Designing a small helical binder for an integrase N-terminal domain

How does a small protein grip a surface that is both greasy and charged? The target is an integrase SAM-like N-terminal domain-containing protein from Planctomycetota, and its site mixes aromatic and aliphatic side chains with several lysines. A binder has to cover the hydrocarbon without stranding charged groups away from water.

Target sequence: MLNIPAALFTKYSLLLNKKSVPNSLHNNYKKWLRYYLDFCHKYCHGYAERESLKHFMIKLHEKNLSLAMQKEAARAVEFYYEMLGNNPHPVPLPEGEGSIGSHLPVRREG

The starting design, a 66-residue minibinder: HVTMSIAEMMSLNSYLMTKIISPEISELANSLMSKLMEALADDEPEKYKEELYKELMEVKDKVKNQ

Co-folded model of the target and the binder:
Amino acid sequence: MLNIPAALFTKYSLLLNKKSVPNSLHNNYKKWLRYYLDFCHKYCHGYAERESLKHFMIKLHEKNLSLAMQKEAARAVEFYYEMLGNNPHPVPLPEGEGSIGSHLPVRREG
Amino acid sequence: HVTMSIAEMMSLNSYLMTKIISPEISELANSLMSKLMEALADDEPEKYKEELYKELMEVKDKVKNQ
């Protein structure tokens, strides 16, 4: 499991509040974001690349998740992309950036 | 031997979460969902199924008895 910096989730929560997402949904969105980041790390997809969401959704479909869960996961990742686009400062990345013996997300395609 | 898939366990746990009133049970179900997602991501999810199924049945029993 990736070591995700607390600062990443803090910034994510700020974005969810800005978008008026009810607090009752924040935990679900954070779980999906962690799963997405772990997926990107494992399969060498760039965290910030929208193409990575396509691969993630294919994986979730292959795992037979309900449509409702797939939609929830997609919304969580879309919020993550919005957080990245709204933040002019570098967002702390999971431990995979500058990687120590893991698949590097630096092979991203823009 | 557990025949319920991780995805099916996630669906059941999600349904149970809609019935939870107790904060203690809610915390258990939230923790279980995180474990199910980790197992779903694993190359060998079958090695977790017995423990996760046991935890799921505990959540189910607690919801039934709350």

The structures here are computed, and every effect on binding comes from calculation rather than experiment. Each step mutates the incumbent, the best design so far, and is judged against it.

At the start, the binder's first helix lays Ala7 and Met10 on the target's Leu65, with Met10 also reaching Trp32 and Met69. Its second helix runs past the target's Lys31, Trp32 and Tyr35, then gives way to a loop beside the target's Lys42.

Step 1. What does Asp43→Gln do in the binder's loop? Prediction: a large loss of affinity. Asp43 forms a salt bridge with the target's Lys42, which a neutral amide cannot preserve. The variant has no reliable modelled placement, so the missing charge is only a plausible cause.

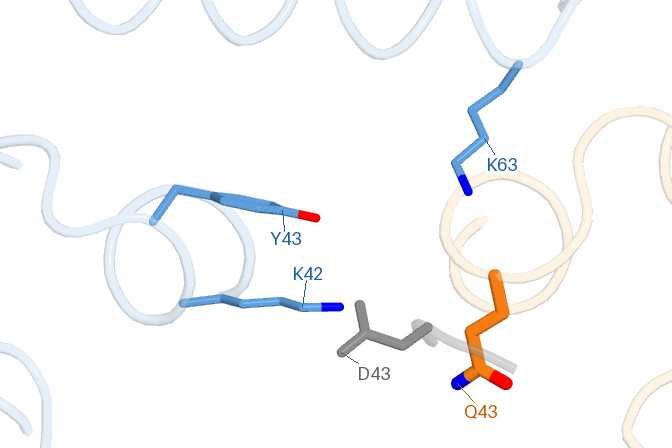
Asp43→Gln overlaid on the incumbent's pose near target Lys42, Tyr43 and Lys63, with the old side chain gray, the new one orange and target residues blue. Only one of the repeated predictions is pictured each time, with dashes for its possible hydrogen bonds; the description keeps to bonds found in a majority of the models.

Step 2. How does Asn30→Tyr fare in the second helix? Prediction: affinity is much lower. Asn30 only grazes the target's Lys31, yet with tyrosine there the model cannot dock the binder with confidence. So faint a contact does not explain so large an effect.

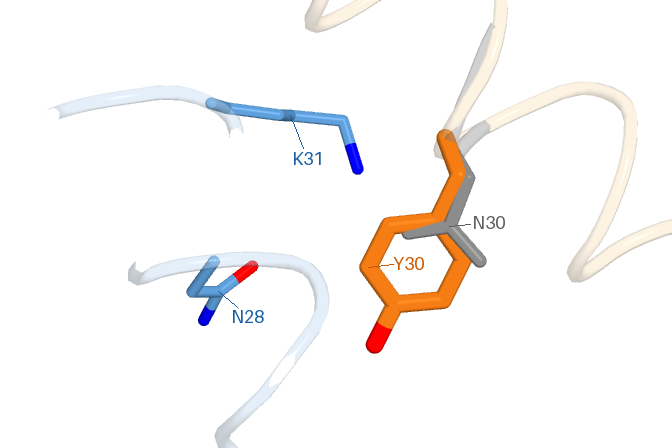
Asn30→Tyr overlaid on the incumbent's pose, with target Asn28 and Lys31.

Step 3. What about Leu40→Glu, late in the same helix? Prediction: a far poorer binder. Leu40 rests against the target's Tyr35, Lys63 and Leu65, and its backbone hydrogen-bonds to Lys63. Glutamate leaves the binding mode uncertain; it may give up that packing without placing its charge usefully.

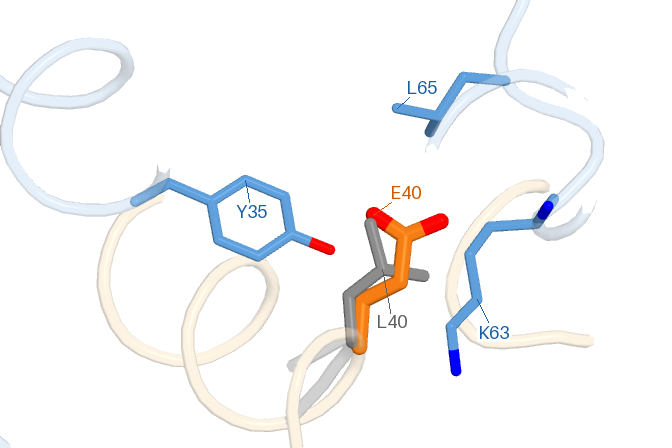
Leu40→Glu overlaid on the incumbent's pose, with target Tyr35, Lys63 and Leu65.

Step 4. What happens with Asn30→His? Prediction: very harmful to binding. The light touch on the target's Lys31 gives way to a complex with no dependable geometry. Both replacements at this second-helix position are rings larger than asparagine, so bulk may matter, though no contact shows it.

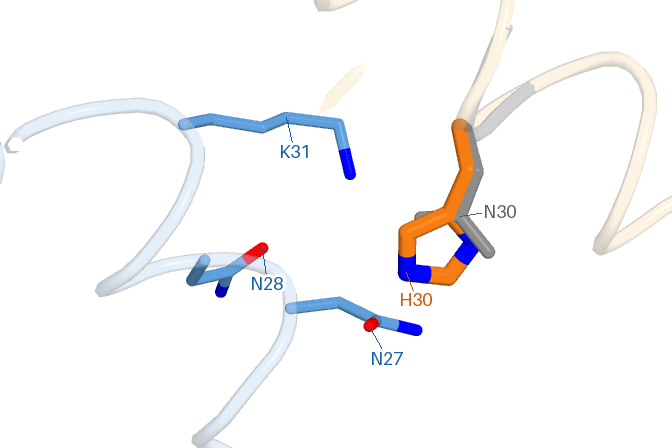
Asn30→His overlaid on the incumbent's pose, with target Asn27, Asn28 and Lys31.

Step 5. How does the second helix take Ser34→Ala? Prediction: much lower affinity. Ser34 lies against the target's Lys31, and the alanine variant cannot be placed reliably. Alanine usually suits a helix, so the missing hydroxyl is the natural suspect, although no hydrogen bond to the target is seen from it.

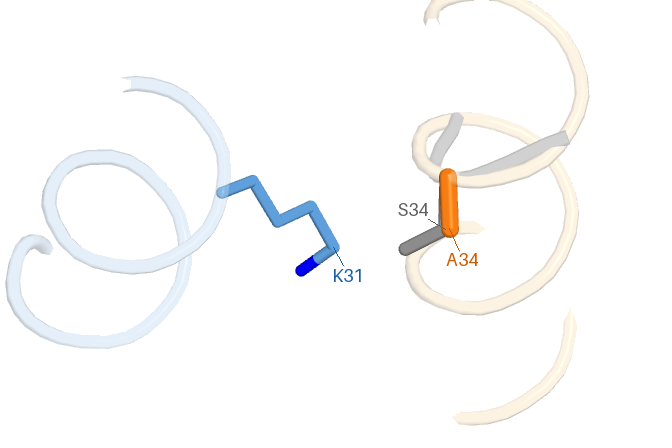
Ser34→Ala, with target Lys31.

Step 6. What does Leu40→Asp do? Prediction: a clear gain in affinity. Leucine's packing on the target's Tyr35, Lys63 and Leu65 is exchanged for a salt bridge to Lys63 and a hydrogen bond to Tyr35, which aspartate also leans on. The residue's backbone hydrogen bond moves from Lys63 to Lys42.

The whole binder shifts. Its Met10 gains the target's Lys63 and leaves Met69, while its Ser14 meets Leu65 and hydrogen-bonds to the backbone of Ser66. The binder's Met33 and Ala41 come away from Lys31 and Tyr35, respectively. Since glutamate has the same charge and one more methylene, the gain probably depends on holding a carboxylate close to the helix. Asp40 is carried forward.

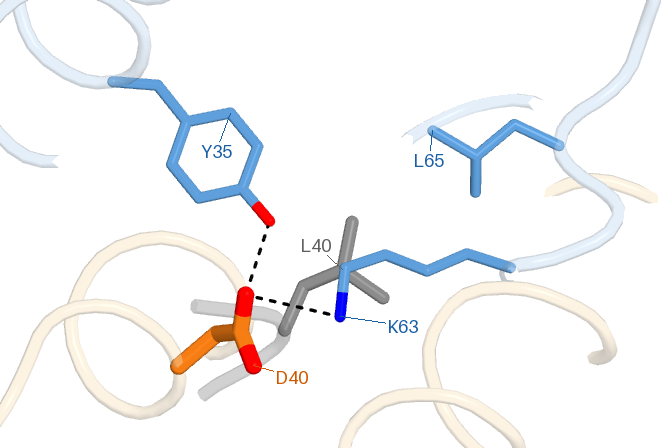
Leu40→Asp, with target Tyr35, Lys63 and Leu65.

Step 7. What follows from Glu38→Phe in the second helix? Prediction: a large loss. Glu38 sits against the target's Met1, and although a ring could in principle pack on methionine, no trustworthy complex emerges. Phenylalanine may be too bulky, or the negative charge may be missed.

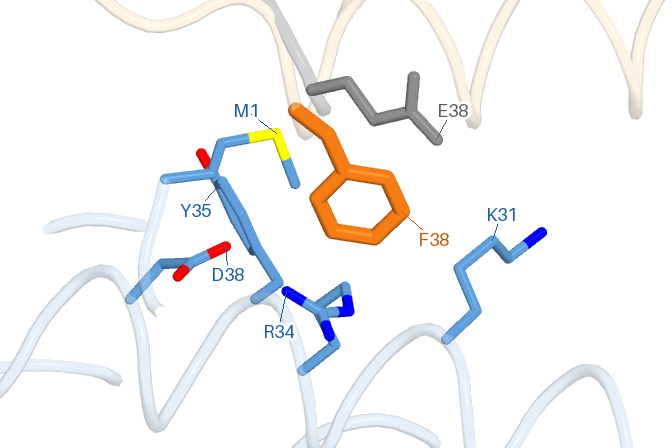
Glu38→Phe overlaid on the incumbent's pose, with target Met1, Lys31, Arg34, Tyr35 and Asp38.

Step 8. And Ser11→Leu, in the first helix? Prediction: a much poorer binder. Ser11 nestles against Asn64 in a target loop and hydrogen-bonds to its backbone. Leucine is larger and has no hydroxyl to offer, which may be why the model finds no convincing arrangement.

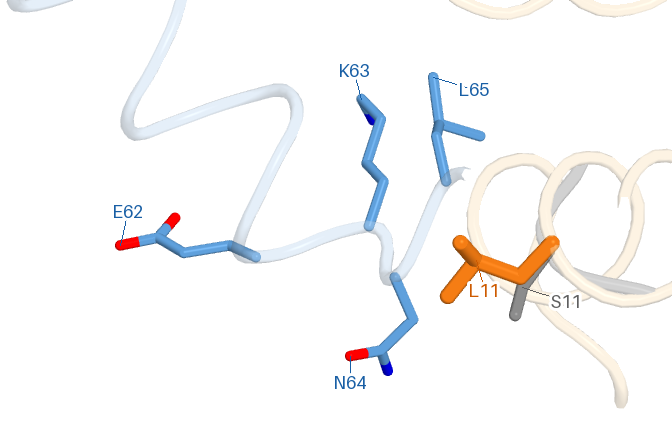
Ser11→Leu overlaid on the incumbent's pose, with target Glu62, Lys63, Asn64 and Leu65.

Step 9. What is the effect of Ser34→Pro? Prediction: strongly harmful. The serine that meets the target's Lys31 is again replaced, and again the docking is unresolved. Proline tends to disrupt a helix, but alanine also loses here, so the shared cause may be the removal of serine itself.

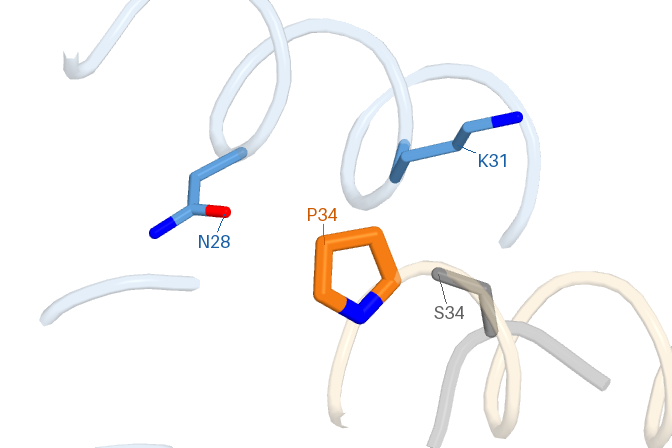
Ser34→Pro, with target Asn28 and Lys31.

Step 10. How does Ala41→Leu fare at the end of the second helix? Prediction: affinity is much higher. In the incumbent, Ala41 touches only the target's Asp38. Leucine keeps that contact, adds Tyr35, Phe39 and Lys42, and makes a backbone hydrogen bond to Lys42.

The larger side chain appears to cover a patch of aromatic rings and lysine hydrocarbon that a methyl group cannot span. The binder's Asp40 stops packing against Tyr35 but keeps its hydrogen bond there. Leu41 joins Asp40 in the incumbent.

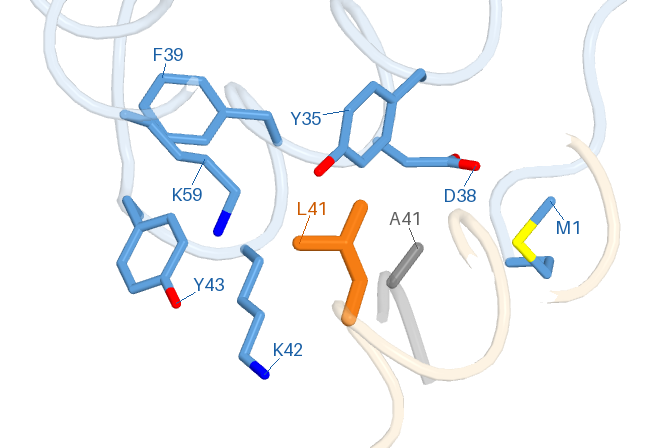
Ala41→Leu, with target Tyr35, Asp38, Phe39 and Lys42 among the residues drawn.

Step 11. What does Asp40→Ser do? Prediction: a large drop in affinity. Asp40 now forms salt bridges with both Lys59 and Lys63 of the target, besides its hydrogen bond to Tyr35. Serine is small and polar but cannot pair with those charges, a likely reason that its variant has no well-defined binding mode.

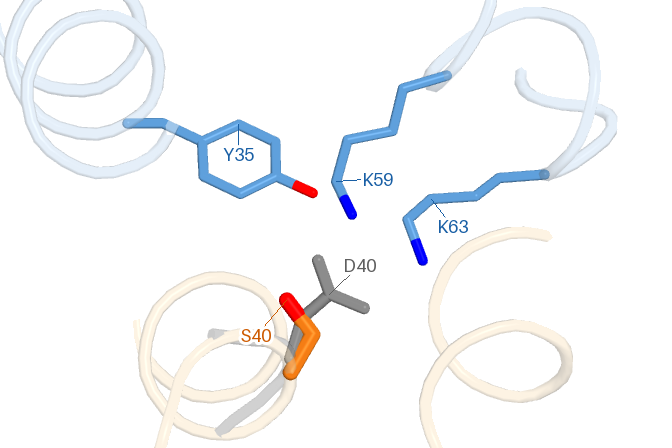
Asp40→Ser overlaid on the incumbent's pose, with target Tyr35, Lys59 and Lys63.

Step 12. What about Asp40→Gln? Prediction: a far poorer binder. Both salt bridges and the Tyr35 hydrogen bond disappear, leaving glutamine with packing and a backbone hydrogen bond to the target's Lys63. The binder's Met10 loses Tyr35 and Lys63, and its Ser11 loses the bond to Asn64.

Binder Ala7 and Met33 regain the target's Leu65 and Lys31, evidently too little to compensate. Taken together, the variants at position 40 suggest that short reach and negative charge are needed in combination.

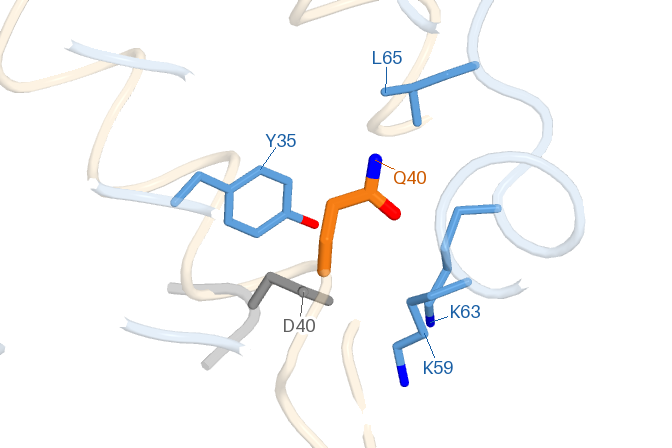
Asp40→Gln, with target Tyr35, Lys59, Lys63 and Leu65.

Step 13. How does Glu38→Asp compare? Prediction: essentially unchanged affinity. The shorter acid still touches the target's Met1, though it lies near the like charge of the target's own Asp38. This position seems to accept either acid, and with nothing gained, the incumbent keeps Glu38.

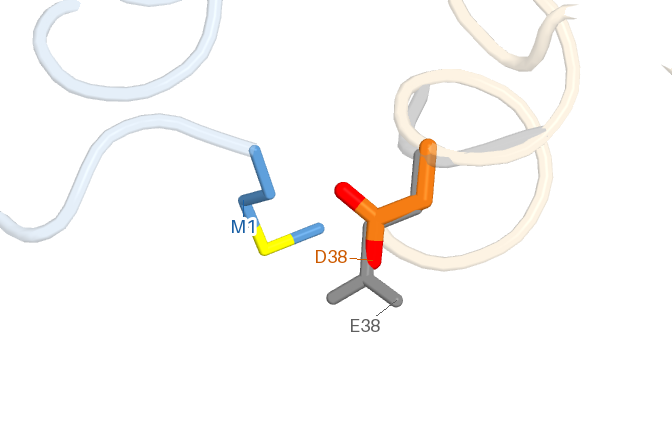
Glu38→Asp, with target Met1.

Step 14. What comes of Ser11→Phe? Prediction: a large loss. Serine's hydrogen bond to the backbone of the target's Asn64 is gone, and the ring barely brushes that residue. Farther off, the binder's Leu41 loses its packing on Lys42. Together with the leucine result, this suggests that a small hydrogen-bonding group suits this loop better than a big hydrophobe.

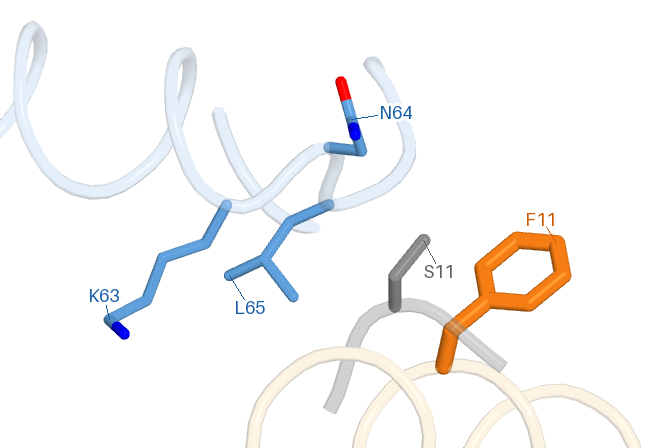
Ser11→Phe, with target Lys63, Asn64 and Leu65.

Step 15. What does Ser31→Ala do in the second helix? Prediction: harmless, with no real gain. Neither side chain makes a lasting contact with the target. The binder's Ser34 slips off the target's Lys31 at no evident cost, so that contact alone probably does not explain the sensitivity of position 34. Ser31 stays.

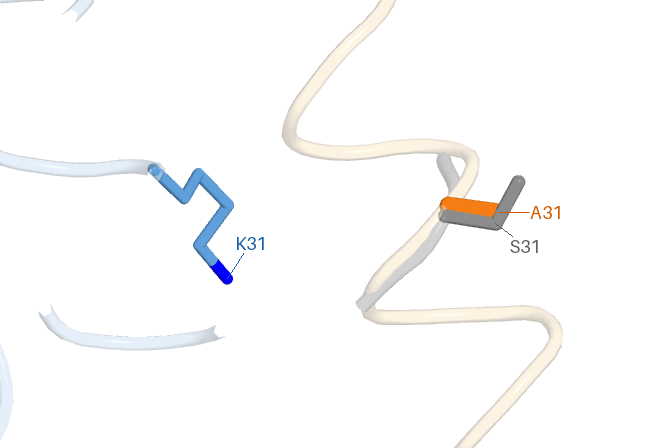
Binder Ser31→Ala, with target Lys31.

Step 16. How does the loop take Asp43→Phe? Prediction: affinity is lower. In this incumbent, Asp43 only skims the target's Lys42, and phenylalanine finds no consistent partner at all. The mutation seems to trade a charge near a lysine for a ring with nothing on the target to cover.

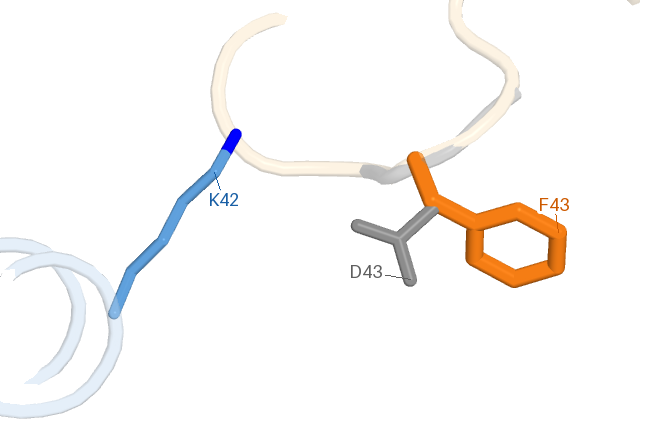
Asp43→Phe, with target Lys42.

Step 17. And Ser31→Thr? Prediction: a poorer binder. Like serine and alanine, threonine stays clear of steady contact with the target, so the interface offers no explanation. Its branched side chain is less comfortable in a helix, which could make this an effect within the binder.

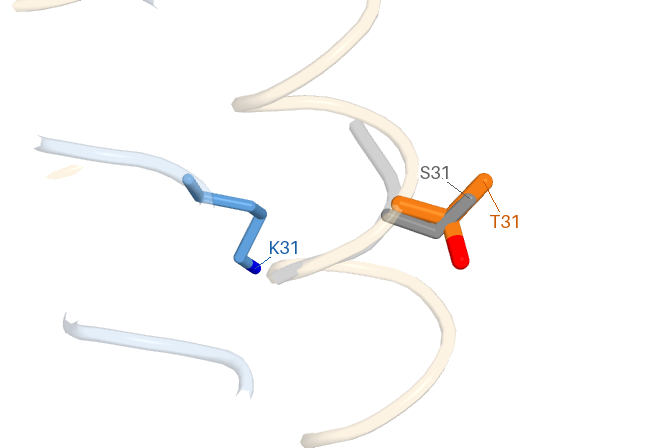
Binder Ser31→Thr, with target Lys31.

Step 18. What does Glu38→Phe do now that Leu41 is in place? Prediction: very harmful, as in step 7. With the glutamate beside the target's Met1 replaced, the model again cannot settle on a complex. Since aspartate is tolerated, either charge or modest size probably matters here.

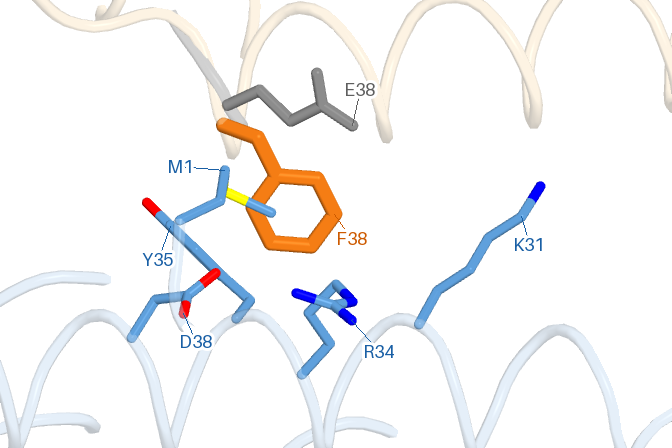
Glu38→Phe overlaid on the incumbent's pose, with target Met1, Lys31, Arg34, Tyr35 and Asp38.

Step 19. What is the effect of Asp43→Asn? Prediction: much lower affinity. Asparagine keeps nearly the same shape without the charge, and the variant's placement is uncertain. All three neutral replacements lose, hinting that the acid matters even when it hardly meets the target's Lys42. The contacts do not say why phenylalanine costs less than the amides.

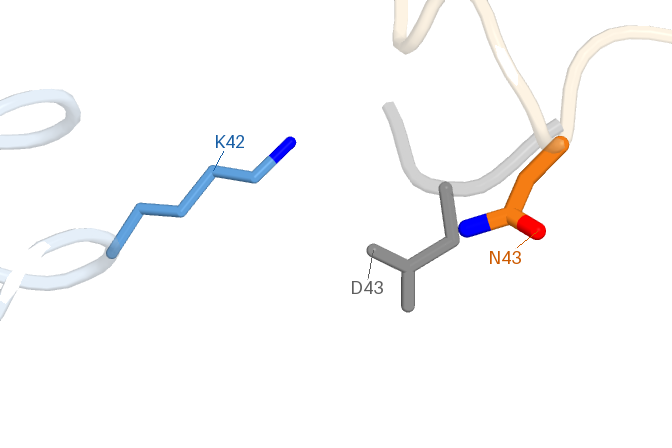
Asp43→Asn, with target Lys42.

The best design overall is the one from step 10, carrying Leu40→Asp/Ala41→Leu. Its predicted affinity is far higher than that of the starting design, and its interface is modelled with confidence.

Final sequence: HVTMSIAEMMSLNSYLMTKIISPEISELANSLMSKLMEADLDDEPEKYKEELYKELMEVKDKVKNQ

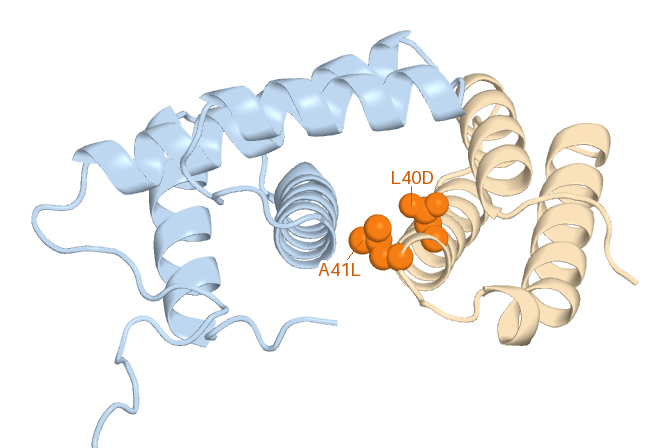
The final complex, with the target pale blue, the binder pale orange and the side chains that differ from the start as orange spheres.

So what does this target want? The predictions favor a short acid beside a sizeable hydrophobe at the end of the binder's second helix. Asp40 pairs with the target's Lys59 and Lys63 and hydrogen-bonds to Tyr35, while Leu41 covers Tyr35, Asp38, Phe39 and Lys42. On the first helix they favor a small hydrogen-bonding residue, with Ser11 engaging the backbone of the target's Asn64.

The rest of the modelled interface includes binder residues that no step mutates. Ser14 hydrogen-bonds to the target's Ser66 and touches Leu65 and Met69. Methionines supply flexible packing: Met10 on Tyr35 and Lys63, Met17 and Met33 on Met69, and Met37 on Trp32 and Tyr35.

Elsewhere on the binder, the predictions favor keeping Asn30, Ser34 and Asp43, with either acid at 38 and serine or alanine at 31. They argue against large hydrophobes at 11, rings at 30 and 38, threonine at 31, alanine or proline at 34, neutral residues at 43, and longer or uncharged substitutes for Asp40. Many of those losses come without a reliable structure, so they say more about what to avoid than about why.